Edits to a minibinder against an IS116/IS110/IS902 transposase

The surface this binder is modelled to cover is mostly helical, a mix of hydrophobic, polar and charged side chains. It belongs to a transposase IS116/IS110/IS902 C-terminal domain-containing protein from Gammaproteobacteria.

Target sequence: MKAIKKELEVIDKQLDKLVSNIAEWRQKRDLLLGAKGVGNVLTYTLMSELPELGKLNRKEIAALVGIAPMNRDSGSFQGKRYIRGGRHRVRTVLFVSIMSAIQCHPKLKPMYKRLVDAGKPKKVALIACMRKQLTILNTMVKNNTYWDENMA

Starting minibinder, 65 residues: NEDDDSPAGREARLKRDFRPYMREYADLTLEYARKAKNADDDVADFERRTRRLKAAAGELEKEVQ

The predicted pose of the binder on its target:
Amino acid sequence: MKAIKKELEVIDKQLDKLVSNIAEWRQKRDLLLGAKGVGNVLTYTLMSELPELGKLNRKEIAALVGIAPMNRDSGSFQGKRYIRGGRHRVRTVLFVSIMSAIQCHPKLKPMYKRLVDAGKPKKVALIACMRKQLTILNTMVKNNTYWDENMA
Amino acid sequence: NEDDDSPAGREARLKRDFRPYMREYADLTLEYARKAKNADDDVADFERRTRRLKAAAGELEKEVQ
């Protein structure tokens, strides 16, 4: 475990240097990392796997990631699959990020609690939190505006 | 050359190669967080993958130049 941690630190430094040398990437990295609940893994996953972030509207970006609120009844993806698996990496990393964020995030923690208290299954509540975080990040990148805890 | 030397060509290669680099980085970091259960196999595989990431970073830096 110590050897693995040391190698991860080396890789983190190389990545930081690489991204810092590319103005467009440095700016996007700094915006995303500045958001509460967003670490290196989510930041770089979004940069590499979701370049449309900040360029689409709220509904489009959620649909592209595959977390749009679509199925109300039997709720299955019977006739049309949601996004053709191409963004499942984004969905997975965002989900892991939300699992951590609902412990401390000033907006997502109370949102998650409200939904669960209202009877929503935990996974449904987590997906709703994922949409909220994605919407926040999409708006930040679109407007080139750093995260503010007063954001909705 | 026309494909490799243009600014658009370099940007395309950079974006193409950055994506698999980030995927492997994300997988390694998440795997570390989950505390791999087979340390000997995990260490060897992890070292091989970190060497690949280090080499890829060097190639990406050439595209920035």

All structures and binding effects here are computed, and only experiments could confirm them. Each design is made from and compared with the baseline, the best sequence so far. Initially that is the starting binder, which has no reliable placement on the target.

Would A26N, D27E and L30V on the binder's first helix, written A26->N + D27->E + L30->V, count as affinity-maturing? No, predicted affinity erodes. Neither version docks convincingly, so contacts cannot explain why.

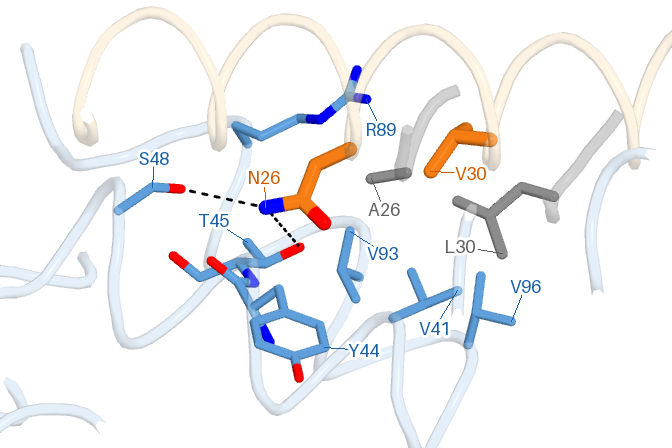
A26->N + L30->V near target V41, Y44, T45 and R89, with old side chains gray, new ones orange and target residues blue. The close-ups each come from a single predicted structure, whose polar contacts are dashed; the text counts only contacts that most of the models share.

Does R19->Y + K35->F + F46->N, which alters both binder helices at residues with no established contacts, improve complementarity with the target? No, predicted binding worsens. The placement remains uncertain, and no single edit can be blamed.

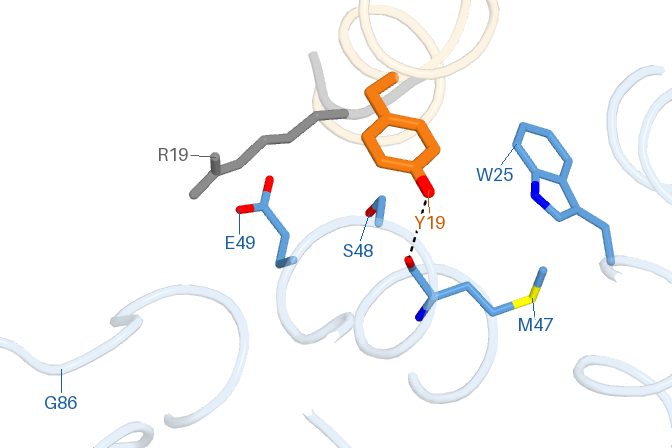
R19->Y with target W25, M47, S48 and E49.

Binder L60, on the second helix, likewise has no dependable partner. Gain, loss or no change from L60->T? A predicted loss. Threonine is smaller and less suited to helices than leucine, but there is no trustworthy complex to show whether either matters.

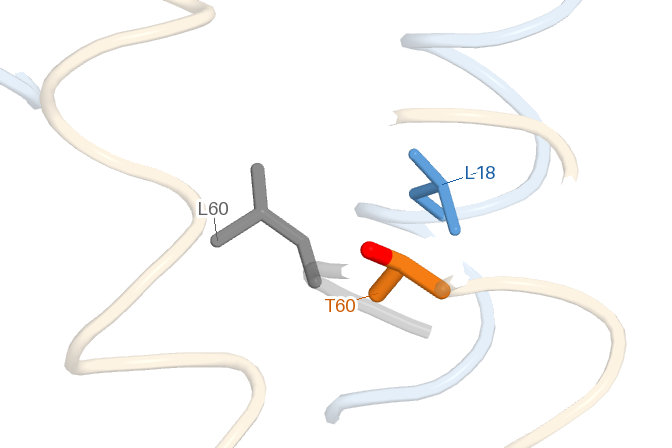
L60->T beside target L18.

Does F18->L + R19->I, at first-helix neighbors whose contacts are unresolved, make this a better binder? Yes, it is predicted to be far better. The binder now docks in a defined position, with its L18 against target L18, V19 and W25, and its I19 against target W25 and S48. Two aliphatic side chains probably suit this largely hydrophobic patch better than a ring and a long cation, though their contributions cannot be separated. This design becomes the baseline.

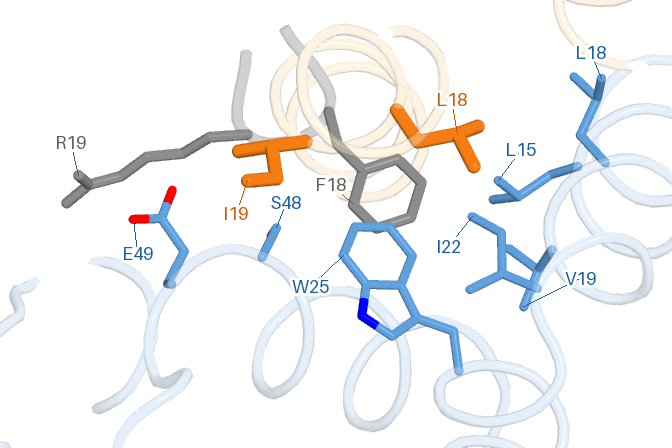
F18->L + R19->I among target L18, V19, W25 and S48.

Binder K15 lies along target I22 and W25 and forms a salt bridge with E24. Is the K15->F variant a stronger or weaker binder than the baseline? Weaker, by prediction. Phenylalanine keeps only the W25 contact, and binder L18 loses target V19. A rigid ring may fit this spot poorly and disturb the packing nearby.

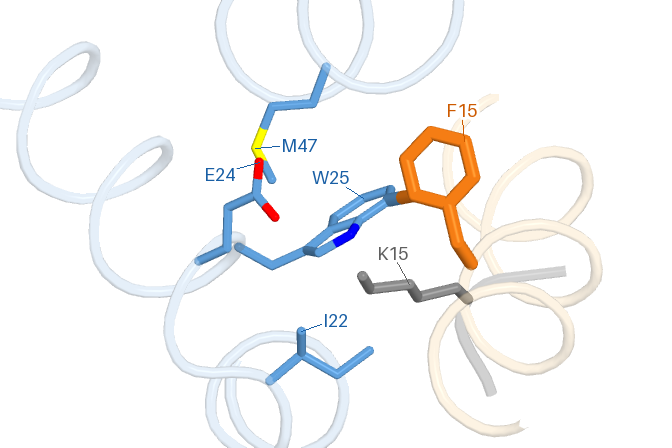
K15->F with target I22, E24 and W25.

Binder K54 also combines packing with charge, touching target E7, V10 and I11 and pairing with E7 as binder K15 does with target E24. Binder A26 only grazes target V41 and T45. Would K15->N + A26->R + K54->R mature affinity? No, computed affinity erodes sharply, and the docking becomes unreliable. Arginine may be too bulky for the alanine's place, but either lysine edit could contribute.

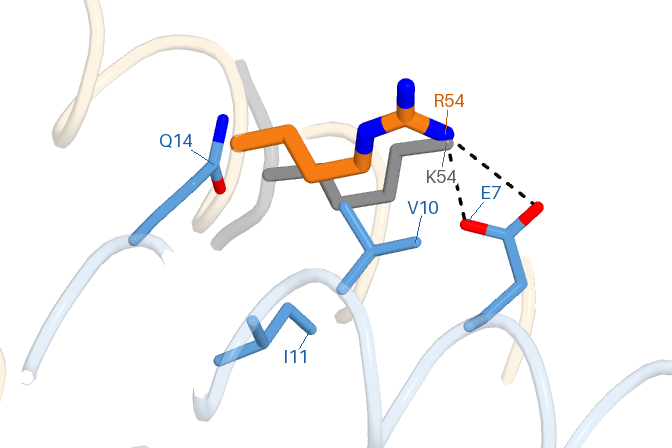
K54->R with target E7, V10, I11 and Q14.

Binder F46, on the second helix, rests against target I4. Does F46->L improve complementarity at the interface? Yes, predicted binding improves greatly. Leucine touches the same I4, so the contacts alone do not explain the gain. A smaller aliphatic side chain may settle more easily there, or better support the binder's helix. The edit joins the baseline.

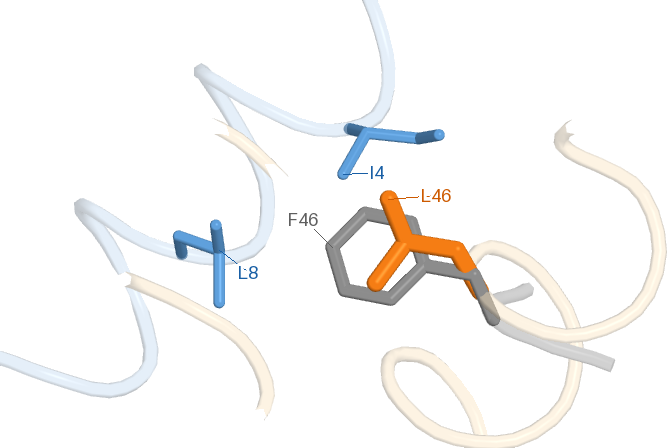
F46->L beside target I4 and L8.

Binder L28, on the first helix, just brushes target L8. Gain, loss or no change from L28->H? A large predicted loss. Histidine finds no lasting partner and the binder shifts, separating its L18 from target V19, its Y21 from target I11 and its M22 from target L15. The leucine may help hold the binder in shape or in register, a job that a more polar ring does poorly.

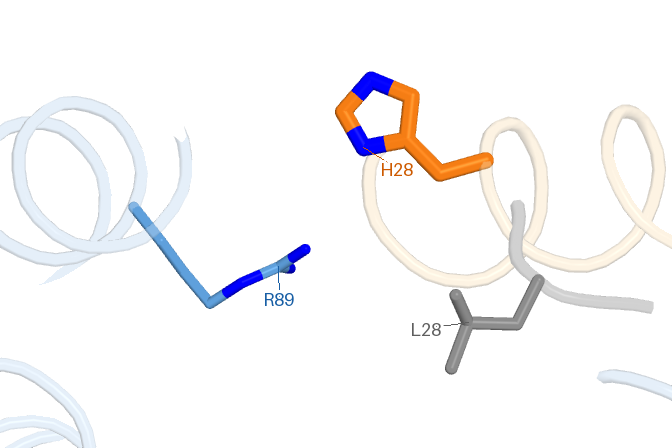
L28->H and target R89, with the old binder laid onto the new pose.

Binder K15 meets target I22, E24 and W25, binder Y21 touches target I11 and L15, and binder R52 has no consistent target partner. Does K15->S + Y21->F + R52->K make a better binder? No, predicted binding is about the same, and the baseline stays. Serine keeps only W25, phenylalanine retains both of tyrosine's contacts, and the new lysine remains unengaged. Binder E61 gains a hydrogen bond to target Q14, while binder K54 loses target V10. The salt bridge to E24 seems dispensable or compensated here, which suggests that K15->F suffers partly from its bulk.

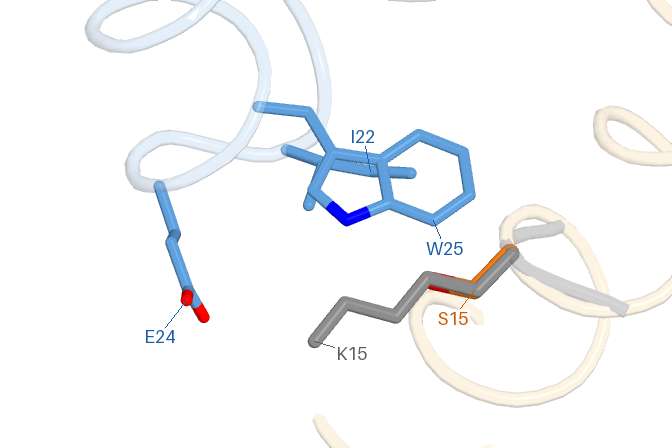
K15->S with target I22, E24 and W25.

Near the start of the target chain, binder Y32 covers target M1, I4, K5 and L8, binder L46 touches target I4, and binder T50 meets target E7 and L8. Is Y32->L + L46->M + T50->K stronger or weaker than the baseline? Much weaker, as modelled. Leucine keeps the tyrosine's partners, but binder M46 and K50 make no stable target contact, and binder V43 loses target M1 and I4. A new contact between binder R23 and target R89 does not compensate. The longer side chains at 46 and 50 may loosen this end of the interface, though neither is tested alone.

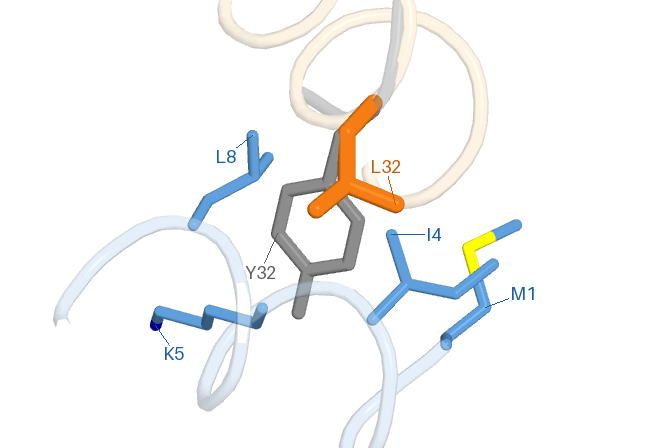
Y32->L with target M1, I4, K5 and L8.

Binder I19 leans on target W25. Would I19->S be an affinity-maturing edit? No, expected affinity falls steeply, and the binder no longer docks reliably. This single edit shows that position 19 matters in its own right, probably because a small polar side chain cannot cover the tryptophan as isoleucine does.

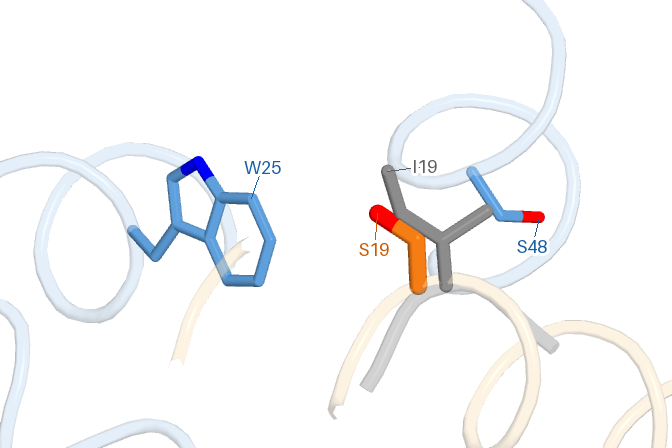
I19->S beside target W25 and S48.

Binder M22 nestles among target L15, W25, Y44, M47 and S48, while binder E11 touches target I22 and binder L60 touches target L18. Does E11->I + M22->L + L60->F improve complementarity? No, predicted binding worsens greatly, leaving no credible placement. Branched leucine may not fit where flexible methionine does, but the other edits could share the blame.

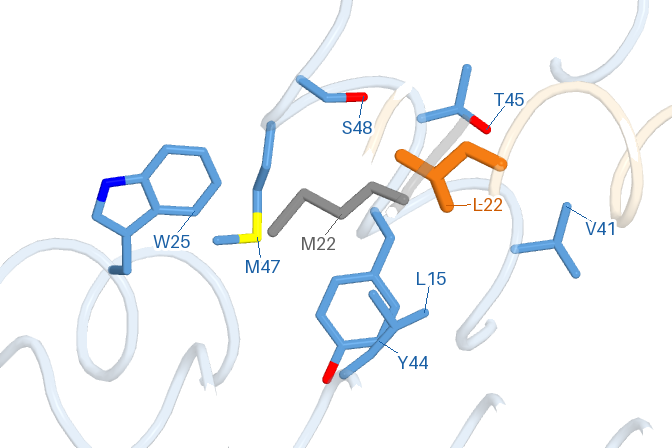
M22->L among target L15, W25, Y44, M47 and S48.

Next to M22 in that pocket, binder R23 forms a salt bridge with target E49, while lying near the like charge of target R89. Gain, loss or no change from M22->W + R23->Y? A large computed loss, with the docking again uncertain. Tryptophan may overfill the pocket, and tyrosine cannot supply the charge that pairs with E49.

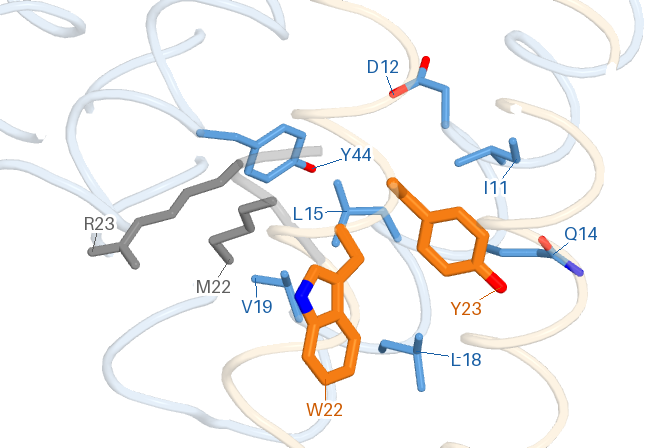
M22->W + R23->Y laid onto the earlier design's pose, with target I11, L15, L18 and Y44.

Does M22->R alone, replacing the methionine that reaches target L15, W25, Y44, M47 and S48, make a better binder? No, a far worse one is predicted, with no dependable position on the target. Arginine is also long and flexible, but burying its charge in a mostly hydrophobic pocket is probably costly. Together, the designs that alter this position suggest that both shape and hydrophobicity matter.

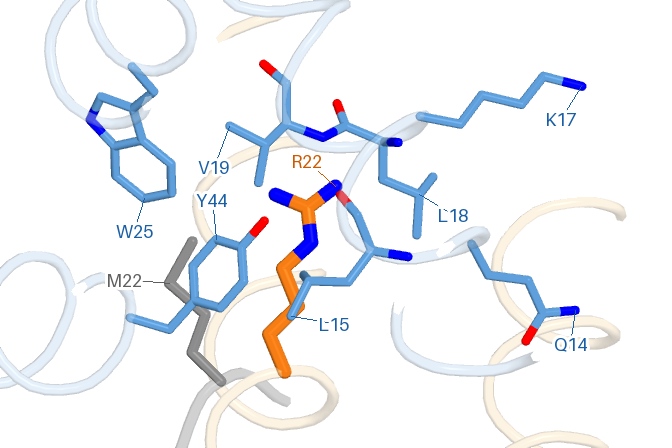
M22->R laid onto the earlier design's pose, with target L15, V19, W25 and Y44.

Binder Y25, on the first helix, contacts target I11, D12, L15, N40 and Y44, with a hydrogen bond to D12. Is the Y25->F variant stronger or weaker than the baseline? Neither, it is predicted to be about on par, and is not carried forward. Phenylalanine gives up the hydrogen bond but keeps the packing and adds target L8. Elsewhere, binder K54 and V64 lose packing with target E7 and N21, respectively. The ring appears to matter more than its hydroxyl.

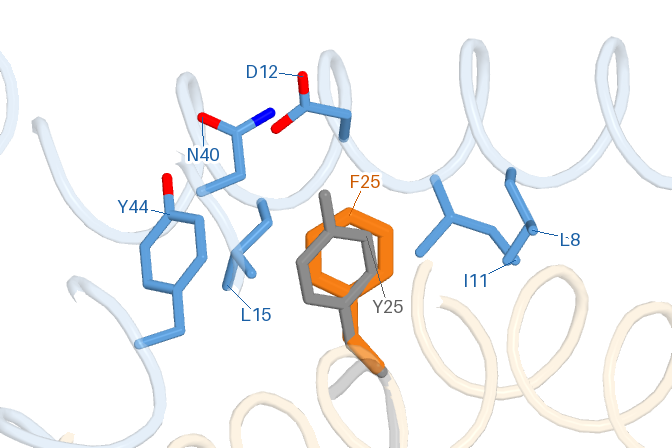
Y25->F among target L8, I11, D12, L15, N40 and Y44.

Binder S6 sits in a loop with no regular target contact. On the binder's second helix, L60 touches target L18, and E61 skims target Q14 and L18. Would S6->T + L60->T + E61->Q count as affinity-maturing? Yes, predicted affinity improves, and all three edits are kept. Binder T6 stays unengaged, while T60 and Q61 both lie against target L18. Binder Y25 and L28 gain packing with target L8, and binder K54 gains a backbone hydrogen bond with target Q14. In exchange, binder Y21 loses target I11, binder M22 loses target L15, and the hydrogen bond to target D12 disappears. Neutral glutamine may suit a neighboring leucine better than glutamate does, but no edit is isolated here. Since L60->T alone hurts the starting binder, its effect either depends on context or is outweighed by its companions.

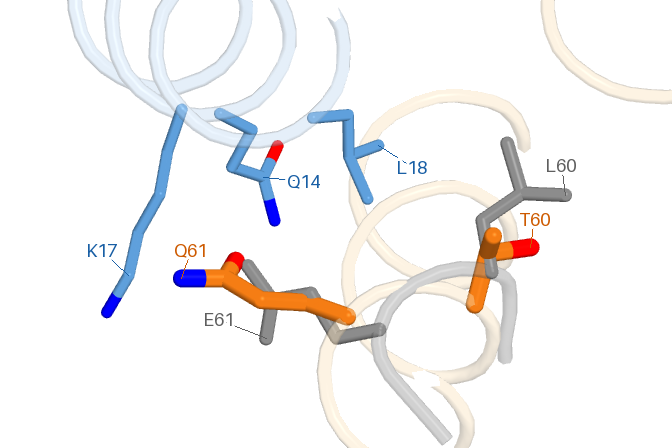
L60->T + E61->Q with target Q14, K17 and L18.

This design is the best overall, carrying S6->T + F18->L + R19->I + F46->L + L60->T + E61->Q. Its interface is modelled with confidence, and its predicted binding is far better than the starting binder's.

Final sequence: NEDDDTPAGREARLKRDLIPYMREYADLTLEYARKAKNADDDVADLERRTRRLKAAAGETQKEVQ

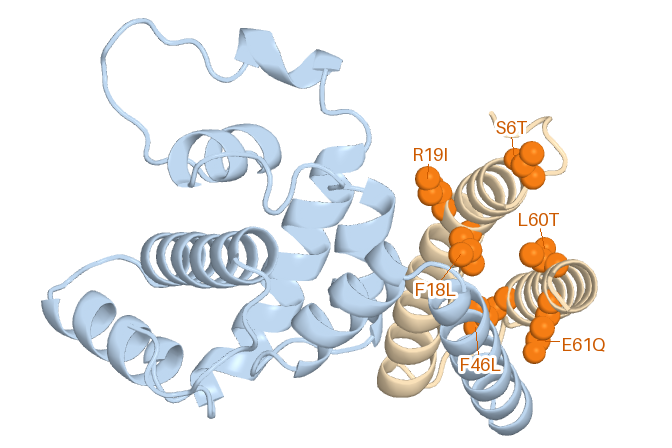
The whole final complex, with the target pale blue, the binder pale orange and side chains that differ from the start as orange spheres.

The predictions favor hydrophobic side chains of the right size along this target's helices. Around target W25, they favor leucine at binder position 18, isoleucine at 19 and methionine at 22, which also reaches target Y44, M47 and S48. Binder position 25 is served by either tyrosine or phenylalanine, and leucine is preferred at 28 and 46, near target L8 and I4. Neutral polar residues at binder 60 and 61 are accommodated beside target L18. Binder K15, R23, D27 and K54 form salt bridges with target E24, E49, R89 and E7, respectively, though none is shown to be essential. The predictions disfavor serine at binder 19, arginine at 22, histidine at 28 and phenylalanine at 15 or 46. Less certainly, because those edits come in groups, they also argue against branched or oversized side chains at 22 and longer ones at 46 and 50.